The target was the Activator of Hsp90 ATPase homologue 1/2-like C-terminal domain-containing protein, from bacteria.

Target sequence: MTNHLHDLVLSRTMAASSAALWRCWTEPQLLERWFCPKPWFVTDARIDLTPGGEFACTMNGPGGEKFPSLGVVLAAEPGKRLVTTDAFKPGWIPSDRAFLTTEITLEDQGDGTTLYTATARHWSDEAKQEHEAMGFHEGWGAAGVQLEALAQTL

Starting minibinder sequence: GAEERKERKERKAFFNFLALFVKRKIRYYQGELRRAMGKDKKAVKKYKSIIKELKADKQHFMDEAAAEN

None of these binders was made or tested, so every structure and outcome here is a prediction.

## Trial 1: L18->E

We began in the binder's first helix with L18->E, at a leucine that rested against the target's W40 and F67. The predicted effect on binding was severely detrimental, and the variant had no reliable placement on the target. Most likely, a charged carboxylate was a poor substitute for a hydrocarbon beside two aromatic rings. The starting design remained the parent, meaning our best design so far.

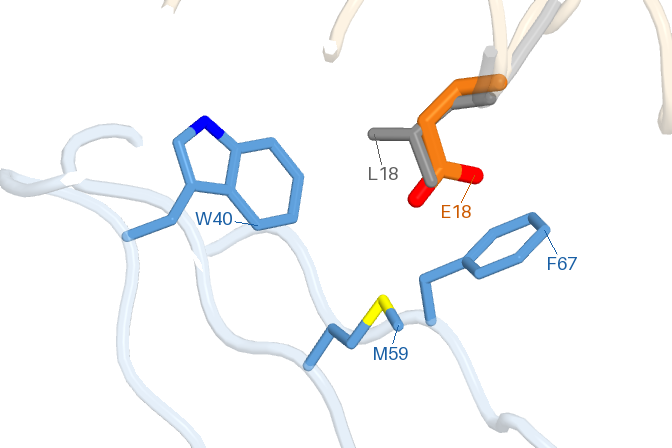
L18->E near the target's W40, M59 and F67, with the old side chain gray, the new one orange and target residues blue. The close-ups each come from a single predicted structure, whose polar contacts are dashed; the text follows the consensus of the predictions, so the two can differ.

## Trial 2: Y29->E

Further along that helix, Y29->E replaced a tyrosine that touched the target's D96 and hydrogen-bonded to it. With this mutation in place, what we saw was much looser predicted binding, so the parent stayed. No trustworthy complex emerged. Tyrosine can donate a hydrogen bond to aspartate, whereas glutamate would probably repel it.

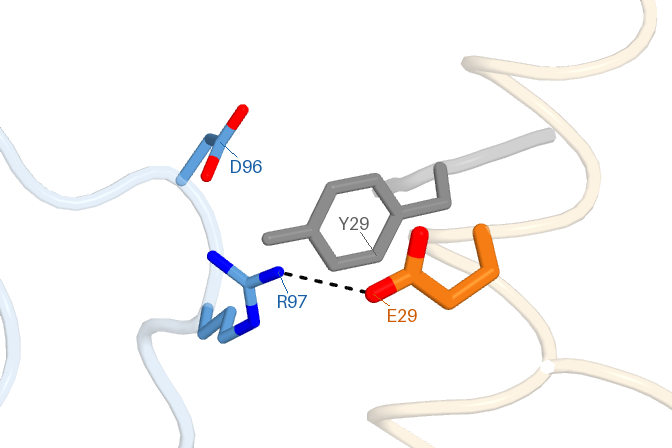
Y29->E beside the target's D96 and R97.

## Trial 3: R24->Y and D57->Q

Next came a pair, R24->Y and D57->Q. The binder's R24 lay against the target's F99, while D57, in the second helix, had no regular partner. From what the model said, the pair likely enhanced binding, and both mutations were carried forward.

Y24 kept the contact with the target's F99, reached A127 and hydrogen-bonded to E130, while Q57 grazed the target's F67. Elsewhere, the binder's K23 gained a salt bridge to target E126. An aromatic ring may have suited position 24, but we could not separate its contribution from that of removing the charge at 57.

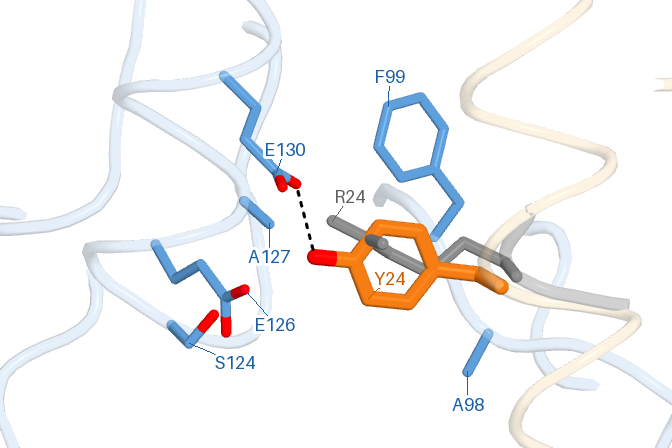
R24->Y among the target's F99, E126, A127 and E130.

## Trial 4: E64->L

E64->L changed a second-helix glutamate that had no consistent target contact in the parent. When we set the two designs side by side, the variant's predicted binding was superior, and it became the parent.

L64 only brushed the target's W40 and E65, so new packing explained little. Perhaps the benefit came from removing a negative charge near E65, to which the glutamate had sat close in the starting design.

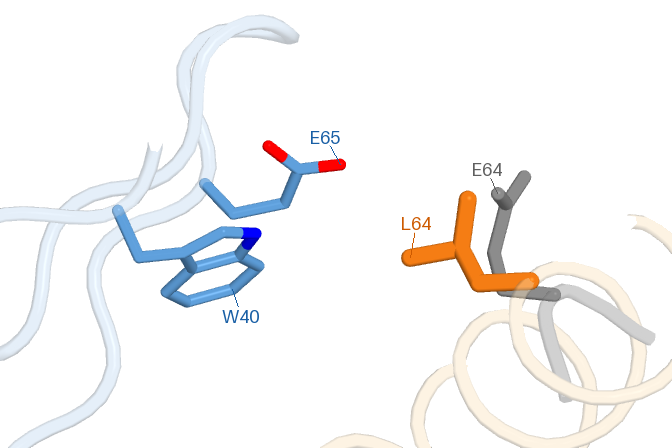
E64->L with the target's W40 and E65.

## Trial 5: F14->N

Back in the first helix, F14->N replaced a ring nestled among the target's C36, P37, W40 and M59. It was worth a look because it greatly impaired predicted binding, and it was dropped.

The binder adopted a different pose, with N14 touching the target's P39 and P62 and hydrogen-bonding to W40. A small, polar amide presumably could not fill the hydrophobic site that had helped to position the helix.

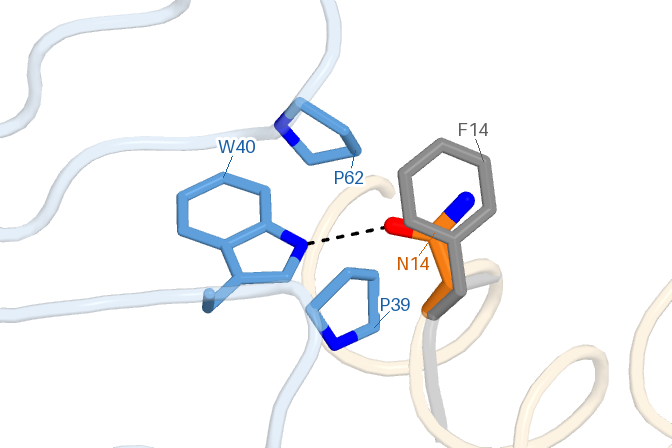
F14->N with the target's P39, W40 and P62.

## Trial 6: F15->V

Next door, F15->V shrank a phenylalanine whose only partner was the target's W40. The effect on computed binding was essentially neutral, and we kept the parent. Valine still reached W40, which suggested that a modest hydrophobic contact was enough here.

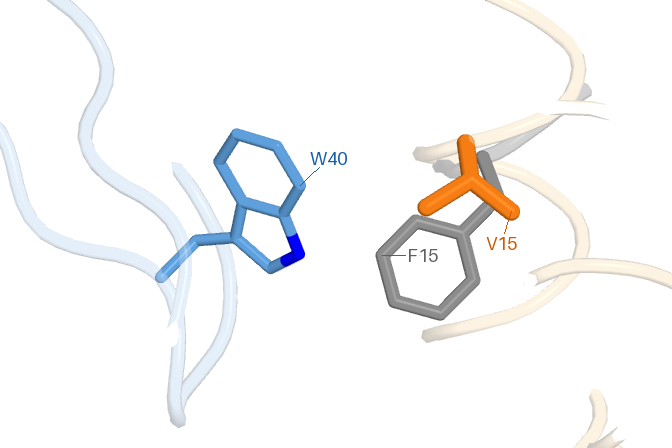
F15->V beside the target's W40.

## Trial 7: N16->Y

N16->Y altered an asparagine that lay against the target's M134 and hydrogen-bonded to its backbone. On introducing tyrosine, we saw far looser predicted binding, and the parent stood.

There was no dependable pose to inspect. A bond to the backbone demands a particular distance and angle, however, and a long, rigid ring probably could not reproduce the geometry of the short amide.

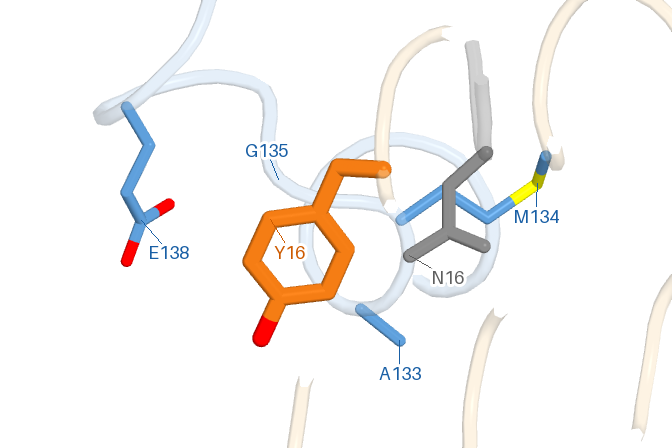
N16->Y near the target's A133, M134, G135 and E138.

## Trial 8: L18->W and Y28->K

This trial combined L18->W, at the leucine touching the target's W40 and F67, with Y28->K, at a tyrosine leaning on the target's D96. According to the model, the pair likely diminished binding, so neither was kept.

W18 met the target's M59, F67 and S69 but gave up W40, while K28 still touched D96. The larger ring may have fitted less well than leucine, although the loss of the binder's Y28 could also have mattered.

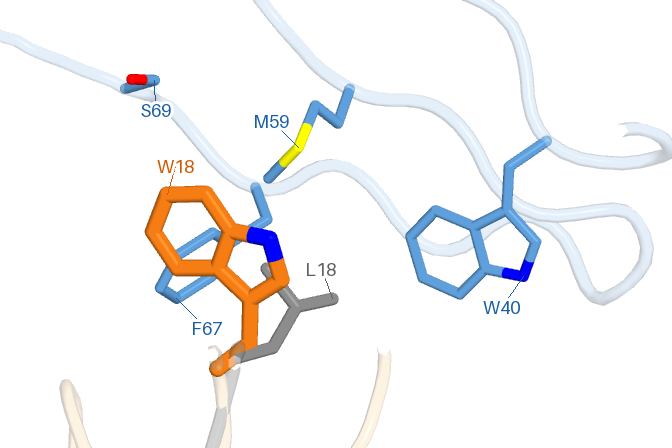
L18->W among the target's W40, M59, F67 and S69.

## Trial 9: R11->Q

R11->Q replaced a first-helix arginine that just skimmed the target's K38. Set against the parent, the variant was practically indistinguishable in predicted binding, and R11 stayed.

Q11 settled against the target's P37 and hydrogen-bonded to the backbone of K38. Those contacts brought no clear benefit, possibly because the new bond merely replaced one with water.

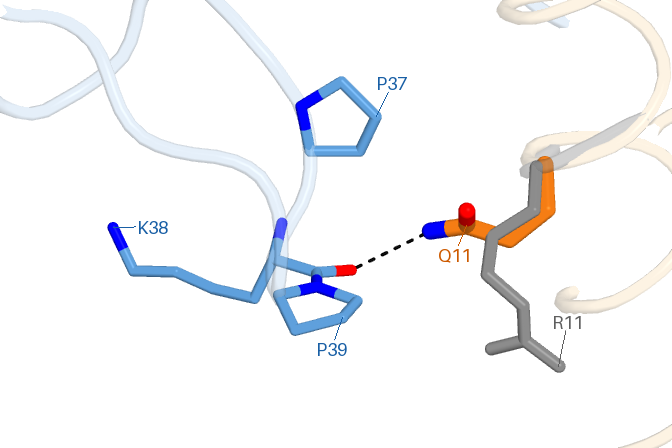
R11->Q alongside the target's P37, K38 and P39.

## Trial 10: L20->Y

L20->Y enlarged a leucine surrounded by the target's F99, E130, H131 and M134. The mutation deserved attention because it sharply impaired modelled binding, leaving the parent in place.

Y20 kept all those partners and added the target's A127, with a hydrogen bond to its backbone. Meanwhile, the binder's F17 lost its packing against target W140, as did K23 against target E130. The contacts alone hardly explained so large a drop, but the extra bulk may have kept the helix from seating properly.

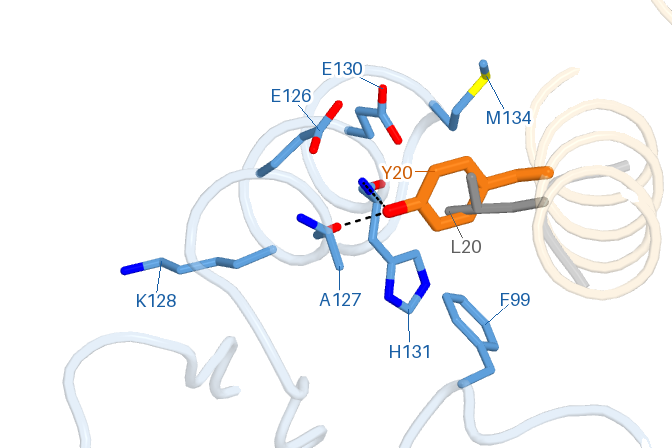
L20->Y amid the target's F99, A127, E130, H131 and M134.

## Trial 11: L20->W and Y29->H

L20->W changed that same enclosed leucine, and Y29->H changed the tyrosine bonded to the target's D96. Their joint effect on predicted binding was strongly detrimental, and both were discarded.

W20 added a contact with the target's A127 and a hydrogen bond to E130, but the binder's F17 came away from target L100 and W140. H29 scarcely reached D96 and made no hydrogen bond. Crowding at 20, the missing bond at 29, or both could have been responsible.

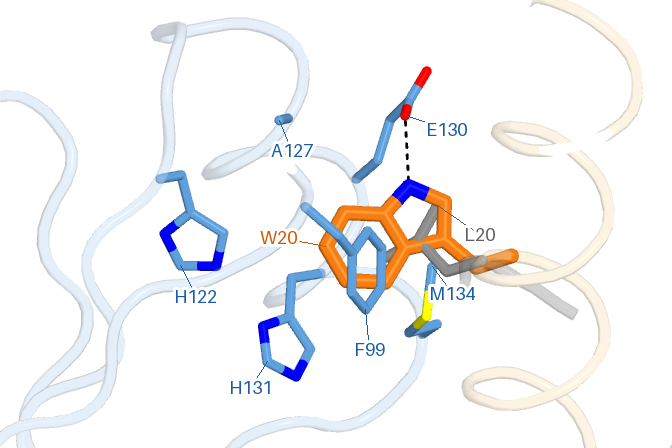
L20->W with the target's F99, A127, E130, H131 and M134.

## Trial 12: L18->W and Y28->H

L18->W returned, now with Y28->H. In the parent, the leucine contacted the target's W40 and F67, and the tyrosine its D96. With both mutations introduced, we saw looser predicted binding, and the parent held.

W18 again traded the target's W40 for M59 and S69, and H28 stayed on D96. Similar results with different residues at 28 cast suspicion on the tryptophan, though both variants also lacked Y28.

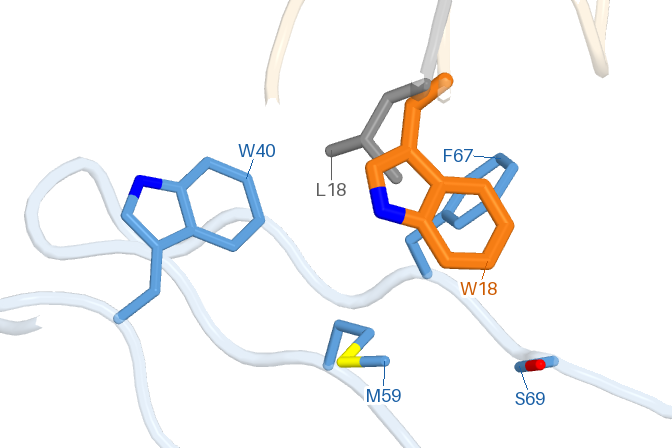
L18->W beside the target's W40, M59, F67 and S69.

## Trial 13: F21->D and F61->D

F21->D and F61->D took a ring from each helix. The first had touched the target's F67 and F99, the second its W40 and F67. By the model's account, the pair likely diminished binding a great deal, and it went no further.

No convincing bound arrangement was found. Two short, acidic side chains were probably costly to bury against this aromatic surface, but we could not divide the blame between them.

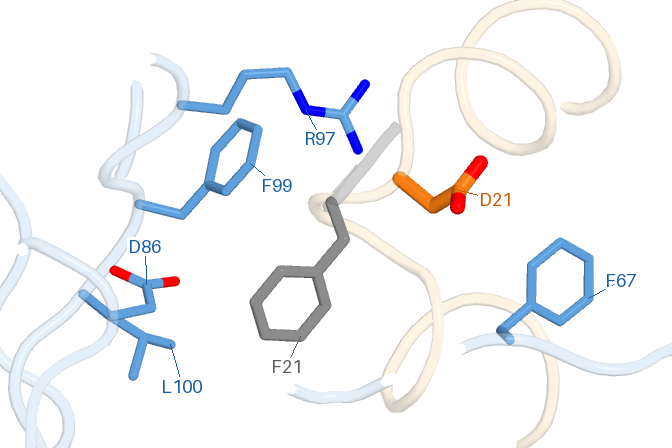
F21->D near the target's F67, D86, R97, F99 and L100.

## Trial 14: F15->H and N16->Q

Here F15->H changed the ring beside the target's W40, and N16->Q lengthened the amide bonded to the backbone of target M134. Compared with the parent, the variant was far inferior in computed binding and was set aside.

Its position on the target was uncertain. Since 15 had tolerated valine, glutamine's extra length was a plausible cause, although the more polar histidine might have hurt too.

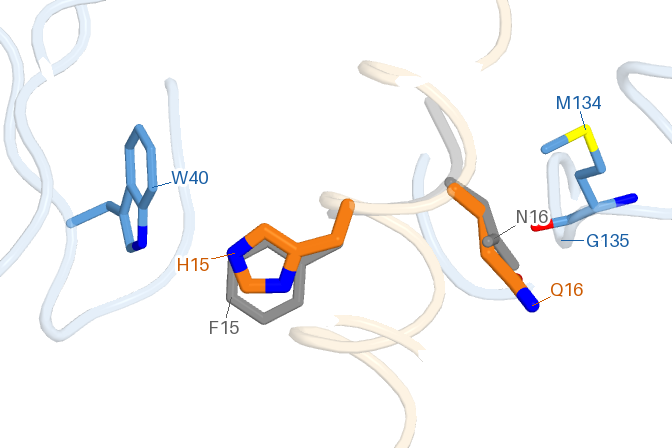
N16->Q and F15->H with the target's W40, M134 and G135.

## Trial 15: N16->Y and Y24->F

N16->Y again replaced the asparagine bonded to the target's M134, this time alongside Y24->F. The binder's Y24 had touched target F99 and A127 and hydrogen-bonded to E130. The pair merited a look because it badly impaired predicted binding, and the parent was retained.

The binder could not be placed with confidence. N16->Y alone had done the same, so we learned little about the hydroxyl at 24.

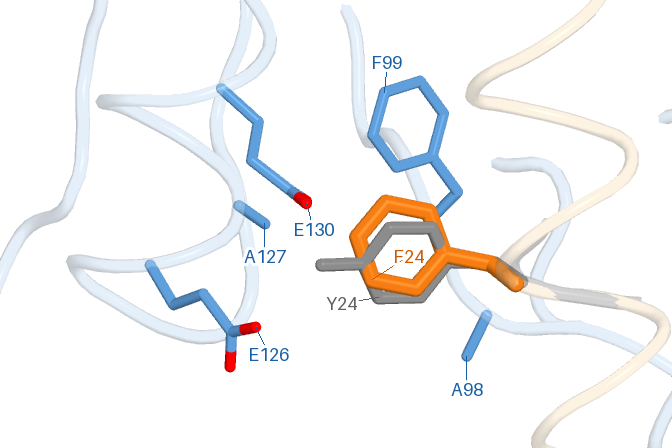
Y24->F near the target's F99, A127 and E130.

## Trial 16: K25->I

K25->I removed a first-helix lysine that lay against the target's D96 and formed a salt bridge with it. The predicted effect on binding was roughly neutral, so K25 stayed.

I25 leaned on the target's R97 instead, perhaps offsetting the lost bridge. The binder's F17 also lost target L100 and W140, and K23 its packing on target E130. Those losses were therefore unlikely, by themselves, to explain the earlier setbacks in which they appeared.

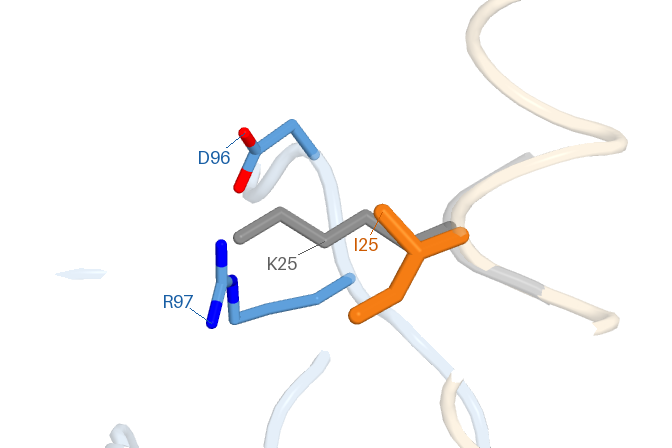
K25->I beside the target's D96 and R97.

## Trial 17: F14->S and N16->V

F14->S replaced the ring among the target's C36, P37, W40 and M59, while N16->V replaced the amide at target M134. When both went in, what we saw was much looser modelled binding, and neither was carried forward.

No credible pose resulted. Serine presumably left the hydrophobic site unfilled, and valine's side chain could not form a hydrogen bond. Either might have been enough.

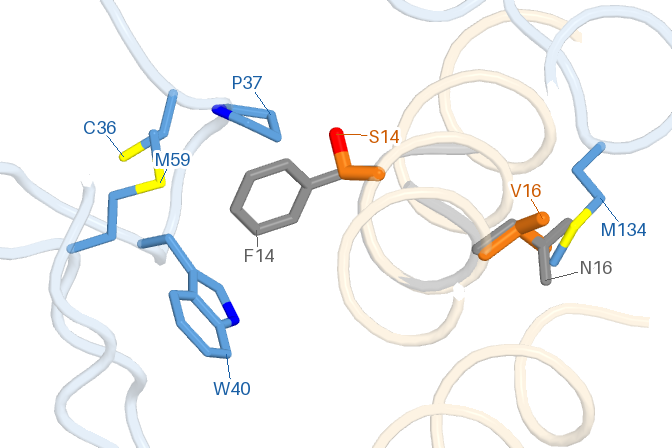
F14->S and N16->V with the target's C36, P37, W40, M59 and M134.

## Trial 18: N16->R and Q57->N

N16->R put a long, charged side chain in place of the asparagine bonded to target M134, and Q57->N shortened the glutamine grazing target F67. From what the model said, the pair likely diminished binding, so the parent remained.

R16 still touched the target's M134 but bonded to the backbone of A133 instead. N57 had no lasting contact, and the binder's L20 lost touch with M134. Arginine may have been a partial substitute for asparagine, though the change at 57 clouded that reading.

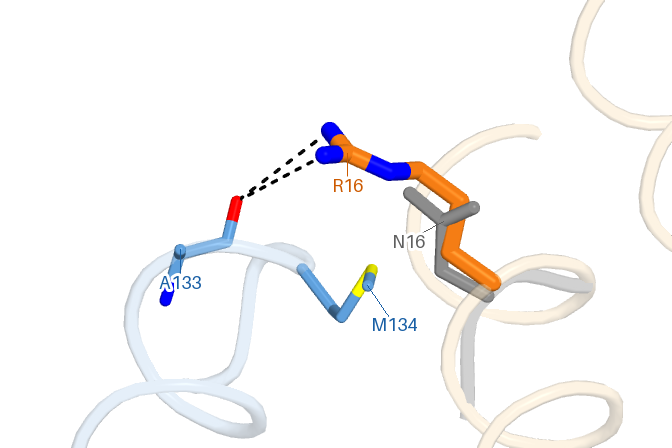
N16->R beside the target's A133 and M134.

## Trial 19: F21->K and Y24->W

F21->K replaced the ring lying against the target's F67 and F99. With it, Y24->W replaced the tyrosine that touched target F99 and A127 and bonded to E130. Set against the parent, this variant was superior in predicted binding, and both mutations were kept.

K21 retained both aromatic partners, probably through the hydrocarbon stretch that lysine has and aspartate lacks. W24 held the target's F99 and A127 without the hydrogen bond, and the binder's K25 gained contact with target R97. The broader ring may have covered its patch better, but neither mutation was tried alone.

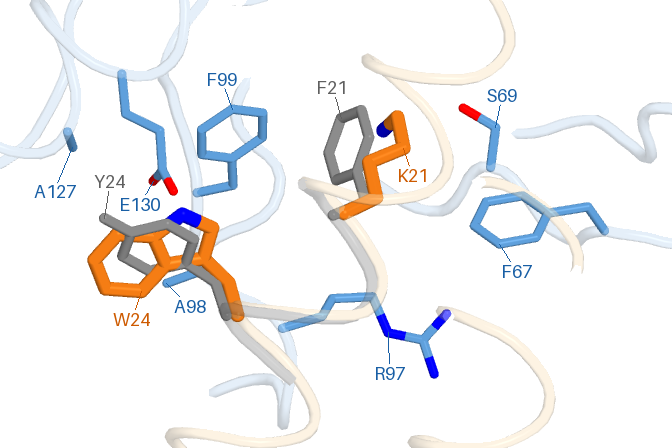
Y24->W and F21->K among the target's F67, R97, F99, A127 and E130.

## What the target wanted

The best design overall carried F21->K, R24->W, D57->Q and E64->L relative to the start, and its predicted binding was far better, with a confidently modelled interface.

Final sequence: GAEERKERKERKAFFNFLALKVKWKIRYYQGELRRAMGKDKKAVKKYKSIIKELKAQKQHFMDLAAAEN

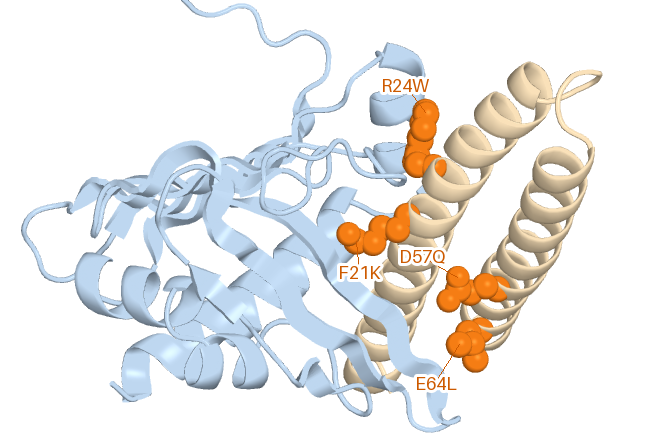
The whole final complex, with the target pale blue, the binder pale orange and side chains that differ from the start as orange spheres.

So what did the predictions favor? The binder's first helix carried most of the interface. They favored phenylalanine at 14, in the hydrophobic site around the target's W40 and M59, and leucines at 18 and 20, against the target's F67 and F99 respectively. The binder's F17 lay among target F99, H131 and W140 but was never varied. They also favored two well-placed hydrogen bonds, from binder N16 to the backbone of target M134 and from binder Y29 to target D96.

Around that core, the better designs had a large aromatic residue at 24 and uncharged residues at 57 and 64, and they kept F61 on the target's W40 and F67. Position 21 accepted phenylalanine or, alongside W24, lysine, while 11, 15 and 25 each tolerated the one mutation tried there alone.

The predictions argued against acidic residues facing the target's aromatic surface or D96, small polar residues at 14, bulky rings at 20 and probably 18, and every replacement tried for N16. Extra contacts did not reliably improve predicted binding, and a side chain's fit to its site appeared to matter more.